# Fitting a nanobody to a helical surface

How does a binder cover a surface where oily side chains lie right beside charged ones? Burying leucine or methionine is generally favorable, but taking water away from aspartate, glutamate or arginine has a cost unless a polar partner replaces it. Our target, a homeobox domain-containing protein from Rotaria, poses this problem across its helices and adjoining loops.

Target sequence: MAFYGLNPDLLAQCARKFAQAEQKFTNEQLEYLRQYYTVNKYPLSHDFQAIAKQWNIDDFHFNISLDYWFLGRRMAEQEIVERRDQGRIAAA

Starting nanobody (VHH): QLQLVESGGGLVQAGGSMRLSCAASGSISSFLMGWHRQAPGKQRELVAAIIVDLTYYDDSVKGRFTISRDNTKNTVYLQMNSLKVEDTAVYYCARFDFGDNQPDYWGQGTQVTVSS

Predicted structure:
Amino acid sequence: MAFYGLNPDLLAQCARKFAQAEQKFTNEQLEYLRQYYTVNKYPLSHDFQAIAKQWNIDDFHFNISLDYWFLGRRMAEQEIVERRDQGRIAAA
Amino acid sequence: QLQLVESGGGLVQAGGSMRLSCAASGSISSFLMGWHRQAPGKQRELVAAIIVDLTYYDDSVKGRFTISRDNTKNTVYLQMNSLKVEDTAVYYCARFDFGDNQPDYWGQGTQVTVSS
């Protein structure tokens, strides 16, 4: 059974969007997001709105950046798990 | 357990248009969502995919099909224009798990039949 989910070009674009999002956030925002991620890895649209609202931000593009940030975090976590299972995790 | 329910399929003449909907019972935010199709006697194939606001299309449907999503309604759409007889298939919505190129949920499918 052949399923096509993640195209390599699409994955590379997601990684670039994650990096761009990290560059836009302040260090204080990033620390908050890292802590939030430990509690909720799959925020809903209203969660993104609530996160941005605490910083007095009501901007669709900022919410898109949050979305890409959580996506990129989950992608990085999944890659680490797969490398461990395949015995390919490099020393830090 | 997420449920995906496709709707909007049916009969259409070649050159016509049709819009499919995929309603999710839970969050699809930040997940890769895809439309796949399976014609009789063939393997299921990816037609279009969306993650956040990035899209992908199979070459056979580029310029004719448009994938979109509404996260507030947990719904993904496939707008199909300039339909051809070879687009005849059962169309499935899927949510994908990361890294394994395997969906973690499929819909039941909706039949699209394009008559000449």

All structures and binding outcomes here are computed predictions, not measurements. Numbering runs sequentially along each chain rather than by an antibody scheme.

At the start, the binder's CDR1 loop meets target Y42, L44, D67 and R74. CDR2 bridges the helices carrying target C14 and Y68, and CDR3 reaches target Y4, G5 and the stretch from L71 to Q78. Each variant is made from the running best and compared with it.

## The CDR3 loop

Does the D100R variant lose affinity for the target?

Prediction: No, it gains affinity. Binder D100 has no steady partner, and R100 only grazes target E82. Replacing a negative charge with a positive one near a glutamate plausibly turns repulsion into attraction. Elsewhere, binder F96 shifts from target Y4 to L6, while framework Q43 and R44 pick up target A2 and Y4. D100R enters the running best.

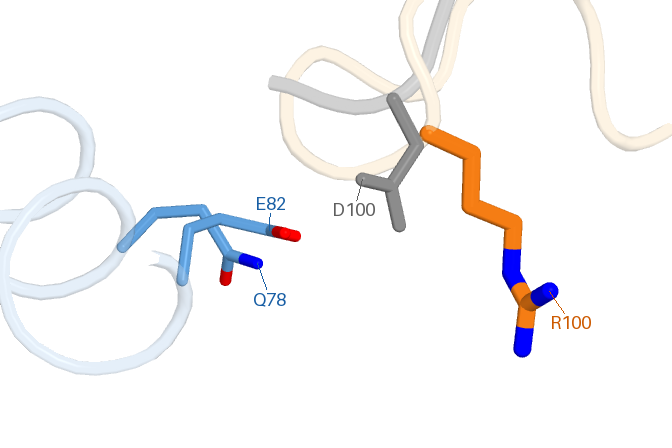
D100R near target Q78 and E82, with the old side chain gray, the new one orange and target residues blue. The close-ups each come from a single predicted structure, whose polar contacts are dashed; some don't hold up in repeat predictions, and the text doesn't count them.

Does Q102R reduce binding to the target?

Prediction: No, binding holds about level. Binder Q102 makes no lasting contact, and R102 merely brushes target Y4. This arginine finds no acidic partner, which may be why it adds nothing. The running best is unchanged.

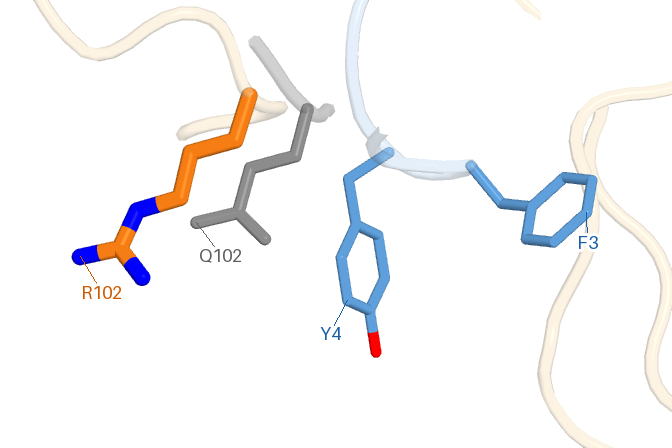
Q102R with target F3 and Y4.

## CDR2 and its neighbours

Plainly put, does V52Y help or harm binding?

Prediction: It harms binding badly. Binder V52 nestles against target I64, D67 and Y68. The tyrosine variant cannot be placed with confidence, so its contacts are unknown, but a reasonable inference is that the ring is too large for the space. Valine stays.

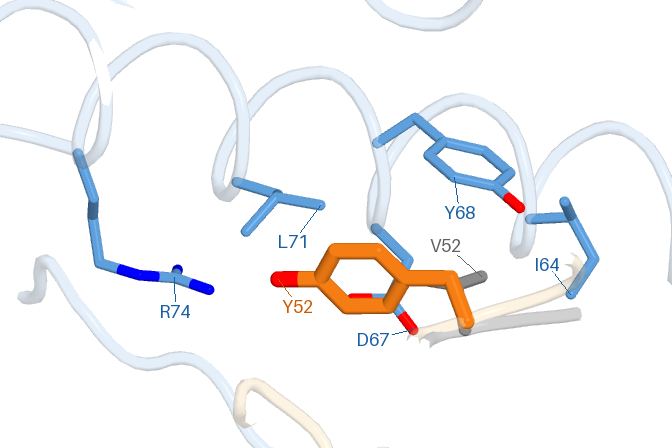
V52Y laid onto the earlier design's pose, with target I64, D67, Y68, L71 and R74.

Which bin takes F31Y together with L54G: stronger binder, weaker binder, or no change?

Prediction: A far weaker binder. In the running best, F31 of CDR1 leans on target Y42, while L54 of CDR2 covers target L10, Q13, C14, K17 and Y68 and hydrogen-bonds to Y68 through its backbone. The variant has no reliable pose. Glycine would remove that side-chain packing and loosen the loop, though this pair alone cannot assign the blame. Neither edit is kept.

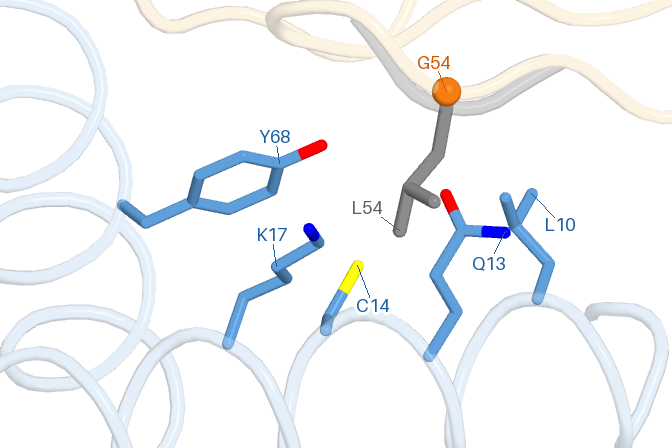
L54G with target L10, Q13, C14, K17 and Y68.

Can you tell me whether binding gets worse or better with D53W?

Prediction: Worse, most likely. Binder D53 lies against target Y68 and hydrogen-bonds to it through both side chain and backbone. W53 gives this up to rest on target F60 and I64. The new hydrophobic contact apparently fails to repay the lost polar ones, so aspartate remains.

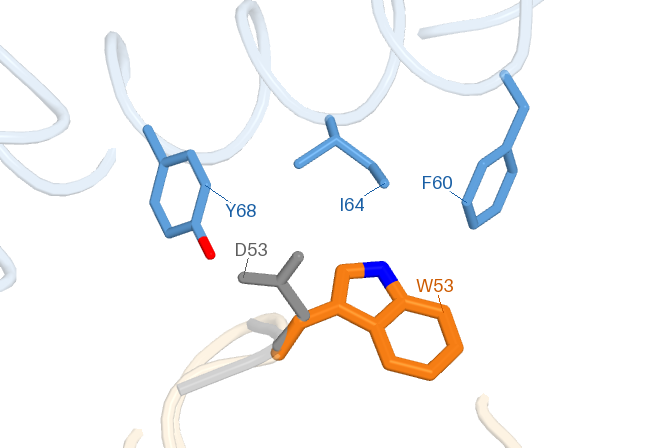
D53W with target F60, I64 and Y68.

## CDR3 and the surrounding surface

Does the variant with N101Y and Q102V lose affinity?

Prediction: Yes, affinity is lost. Binder N101 skims target L6, Y101 skims G5 instead, and position 102 has no steady partner either way. Binder Q43, R44 and F96 lose their contacts with target A2, Y4 and L6. The pair may unsettle the hold on the target's N-terminal loop, and both edits are dropped.

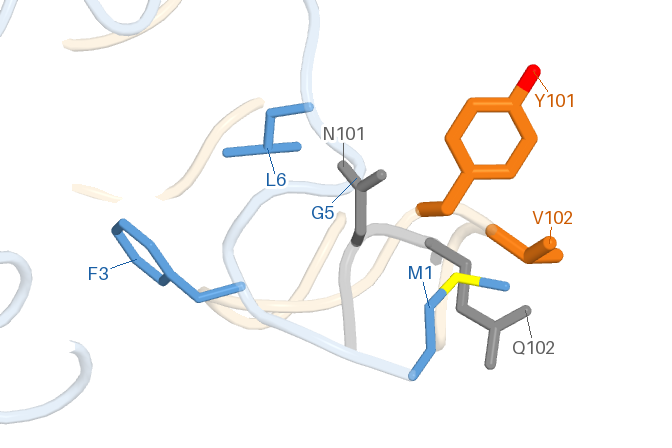
N101Y and Q102V with target M1, F3, G5 and L6.

Does combining L32A with G99V reduce binding?

Prediction: No, it increases it. In CDR1, L32 has only a glancing contact with target L10, as A32 does with target L6. In CDR3, G99 hardly reaches target Q78 and E82, whereas V99 settles against target M75, Q78 and E79. CDR2 also adjusts, with a backbone hydrogen bond to target Y68 passing from binder D53 to I51. Valine's added packing is an attractive explanation, but the edits arrive together and share the credit. Both join the running best.

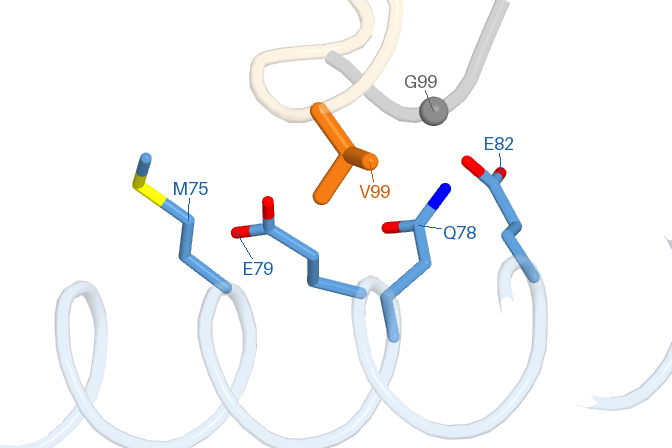
G99V with target M75, Q78, E79 and E82.

Does Q102E help or harm binding?

Prediction: Neither, really. Glutamate, like glutamine, finds no steady partner here. Binder S30 gains contacts with target D67 and L71, and framework L46 leaves target L6, with no evident net effect. Position 102 seems indifferent to either charge, and we keep glutamine.

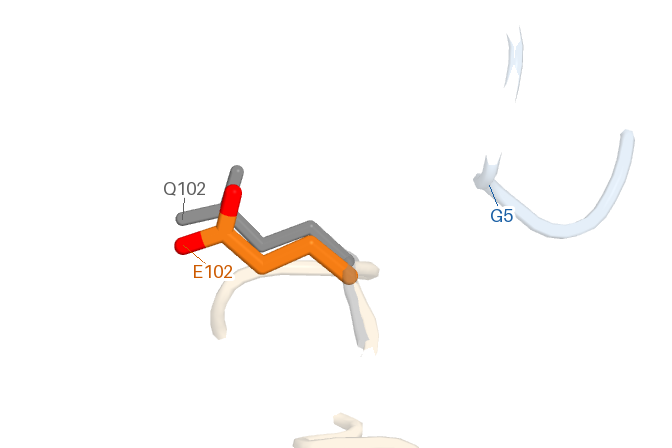
Q102E with target G5.

Where would you sort V99H: stronger binder, weaker binder, or no change?

Prediction: Essentially no change. Binder H99 keeps valine's contacts with target Q78 and E79, loses M75, and gains packing and a hydrogen bond with E82. This looks like an even trade of hydrophobic contact for polar contact. The running best retains valine.

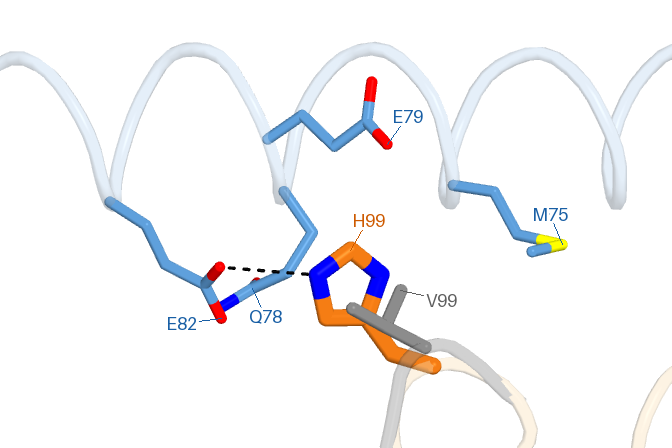
V99H with target M75, Q78, E79 and E82.

Would you expect binding to get worse or better with F98L?

Prediction: Better, most likely. In the running best, F98 touches target L6, L11, C14, F18, L71 and M75. L98 keeps only L71 and M75, while binder L54 gains contact with target L10. The contacts alone do not explain the gain. Perhaps the rigid ring crowds the space between the helices and leucine fits more easily. F98L is carried forward.

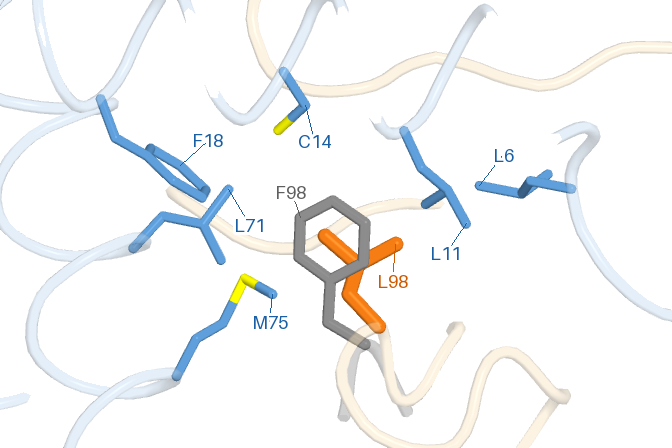
F98L with target L6, L11, C14, F18, L71 and M75.

Does the L98V variant lose affinity for the target?

Prediction: Yes, it does. Binder V98 still meets target L71 and M75, but the hydrogen bonds shift elsewhere. Binder S30 swaps target D67 for the backbone of target P43, and the backbone bond to target Y68 moves from binder I51 to L54. Valine may be too short to fill the space without displacing other loops. Leucine, intermediate in size between valine and phenylalanine, stays.

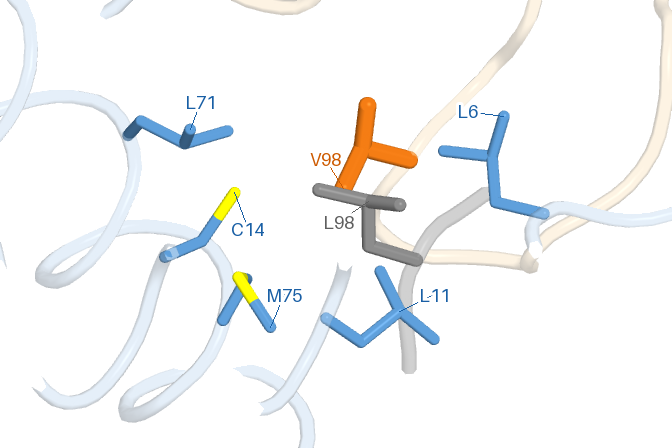
L98V with target L6, L11, C14, L71 and M75.

Does F96R reduce binding?

Prediction: No, binding holds. Like F96, binder R96 lies against target L6, and it adds a hydrogen bond to the backbone of target Y4. Meanwhile, CDR1 rearranges its hydrogen bonds and binder I51 loses target C14. Arginine's long hydrocarbon stem may stand in for the ring, but with no net gain the edit is set aside.

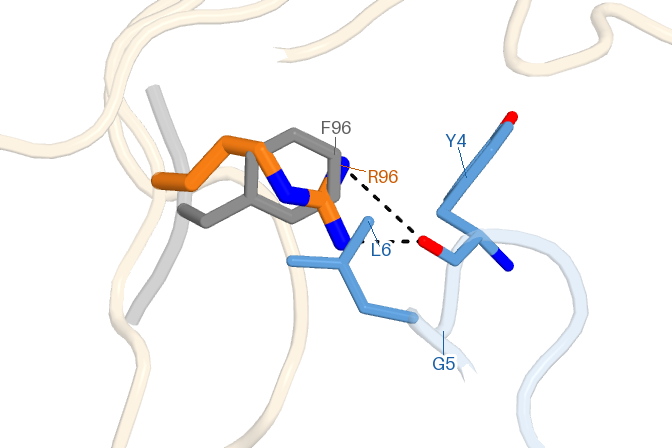
F96R with target Y4, G5 and L6.

## CDR1 and target Y42

Taken alone, does F31Y help or harm binding?

Prediction: Neither, really. Either ring at binder position 31 rests on target Y42. Although the running best has since changed, this points to L54G as the likely cause of the large loss in the earlier pair. We keep F31.

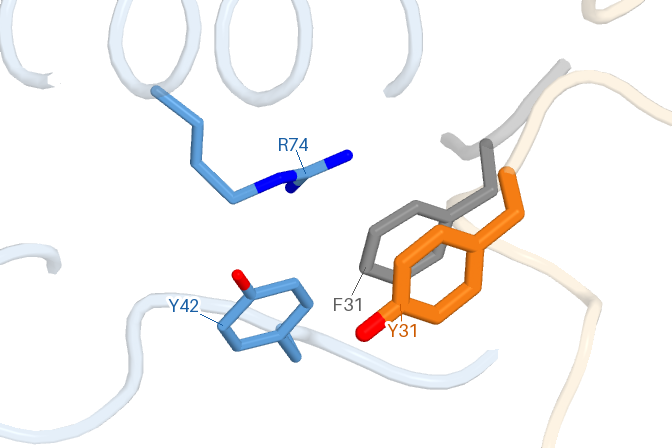
F31Y with target Y42 and R74.

Which bin does F31D belong in: stronger, weaker, or no change?

Prediction: No change to speak of. Binder D31 gives up target Y42 without finding another partner, and binder S30 loses its backbone hydrogen bond to target R74. The aromatic contact therefore appears dispensable. The running best stands.

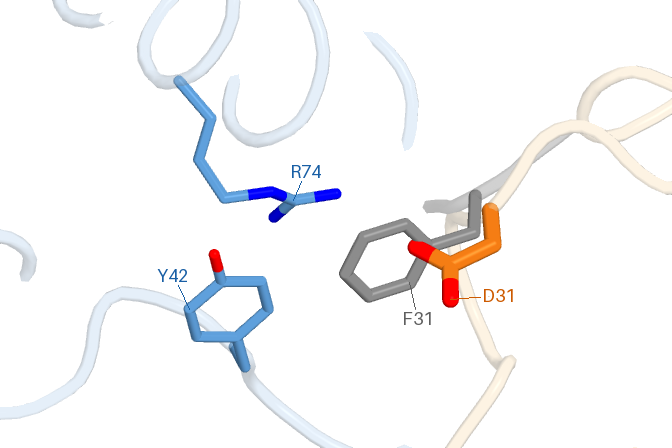
F31D with target Y42 and R74.

## CDR3 and CDR2 against the helices

Can you tell me whether binding gets worse or better with V99P?

Prediction: Worse, most likely. Binder V99 spans target M75, Q78 and E79, but P99 reaches only Q78. Hydrogen bonds from binder D97 to target Q78 and from binder S30 to target D67 also disappear. Proline restricts the backbone and may bend the loop out of its fit. The edit is discarded.

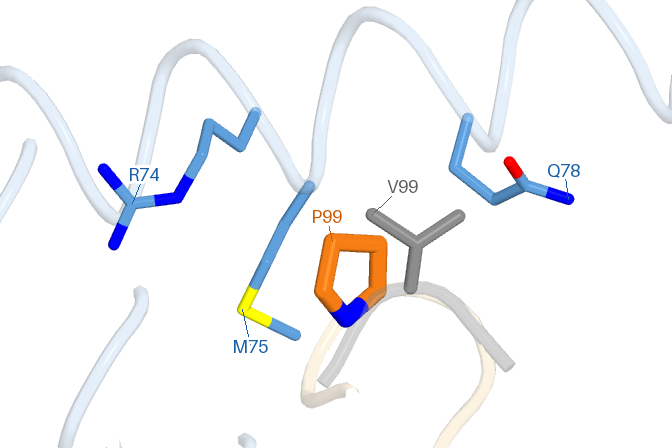
V99P, with the old binder laid onto the new pose, beside target R74, M75 and Q78.

Does the variant with L54W and V99H lose affinity?

Prediction: Yes, a great deal. Binder W54 touches the same target residues as leucine, namely L10, Q13, C14 and K17, and H99 again exchanges target M75 for E82. However, binder I51 loses target L10, binder D53 loses its packing against target Y68, and binder D97 loses its bond to target Q78. Since V99H alone is neutral in an earlier background, suspicion falls on tryptophan, whose bulk may dislodge its neighbours. Neither edit is kept.

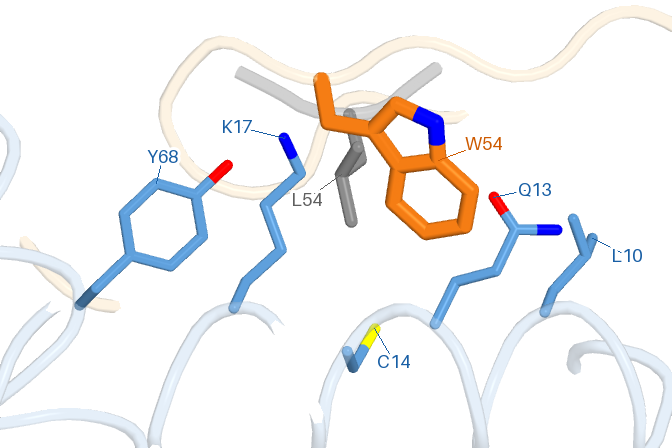
L54W with target L10, Q13, C14, K17 and Y68.

Does pairing V99L with N101Y reduce binding?

Prediction: Yes, it reduces it. Binder L99 retains only target Q78 of valine's partners. In the running best, N101 lies against target G5, L6 and L11 and hydrogen-bonds to the L6 backbone. Y101 bonds to that backbone through its own and touches target L11 and M75. The bond from binder D97 to target Q78 is lost again. Either larger side chain could distort the loop, and both edits are left behind.

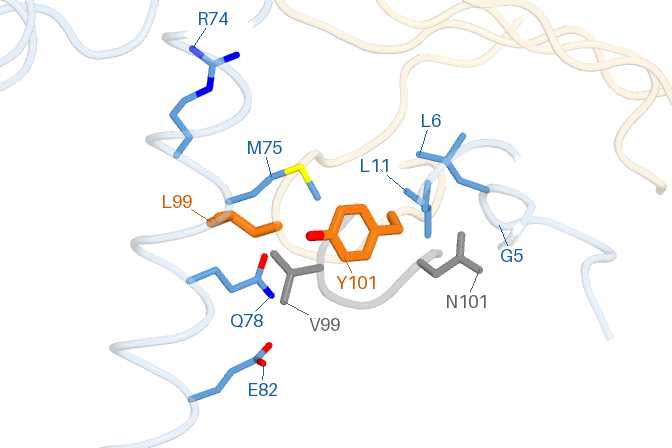
N101Y and V99L with target G5, L6, L11, R74, M75, Q78 and E82.

## The whole interface

The overall best design carries L32A, F98L, G99V and D100R. It is predicted to bind far better than the start, and its interface is modelled with confidence.

Final sequence: QLQLVESGGGLVQAGGSMRLSCAASGSISSFAMGWHRQAPGKQRELVAAIIVDLTYYDDSVKGRFTISRDNTKNTVYLQMNSLKVEDTAVYYCARFDLVRNQPDYWGQGTQVTVSS

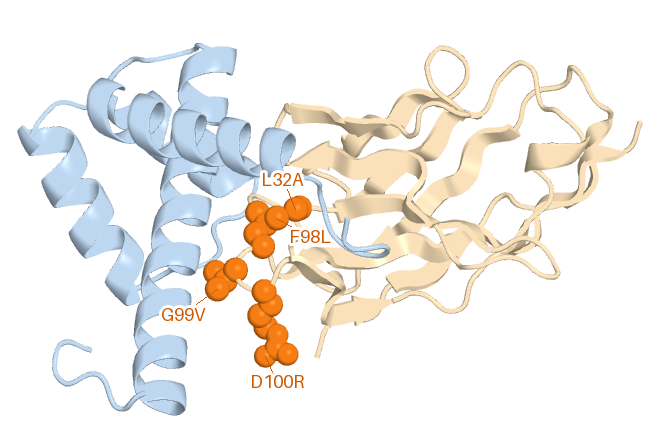
The final complex, with the target pale blue, the binder pale orange and side chains that differ from the start as orange spheres.

What, then, does this target want from a binder? In CDR2, the predictions favor a compact hydrophobic V52, a hydrogen-bonding D53 at target Y68, and a medium-sized L54 against the helix carrying target C14. In CDR3, they favor leucine at 98 against target L71 and M75, valine or histidine at 99 along target Q78 and E79, and arginine over aspartate at 100 near target E82. Binder S30, I51 and D97 supply further hydrogen bonds, though they are never edited, and the value of A32 alone is unknown. Binder positions 31, 96 and 102 tolerate the single edits tried.

The predictions argue against large rings at binder positions 52, 53 and 98, valine at 98, and proline at 99. On the less direct evidence of paired edits, they also discourage glycine or tryptophan at 54 and tyrosine at 101. Overall, they favor moderately sized side chains that fit against the helices and leave the neighbouring hydrogen bonds intact.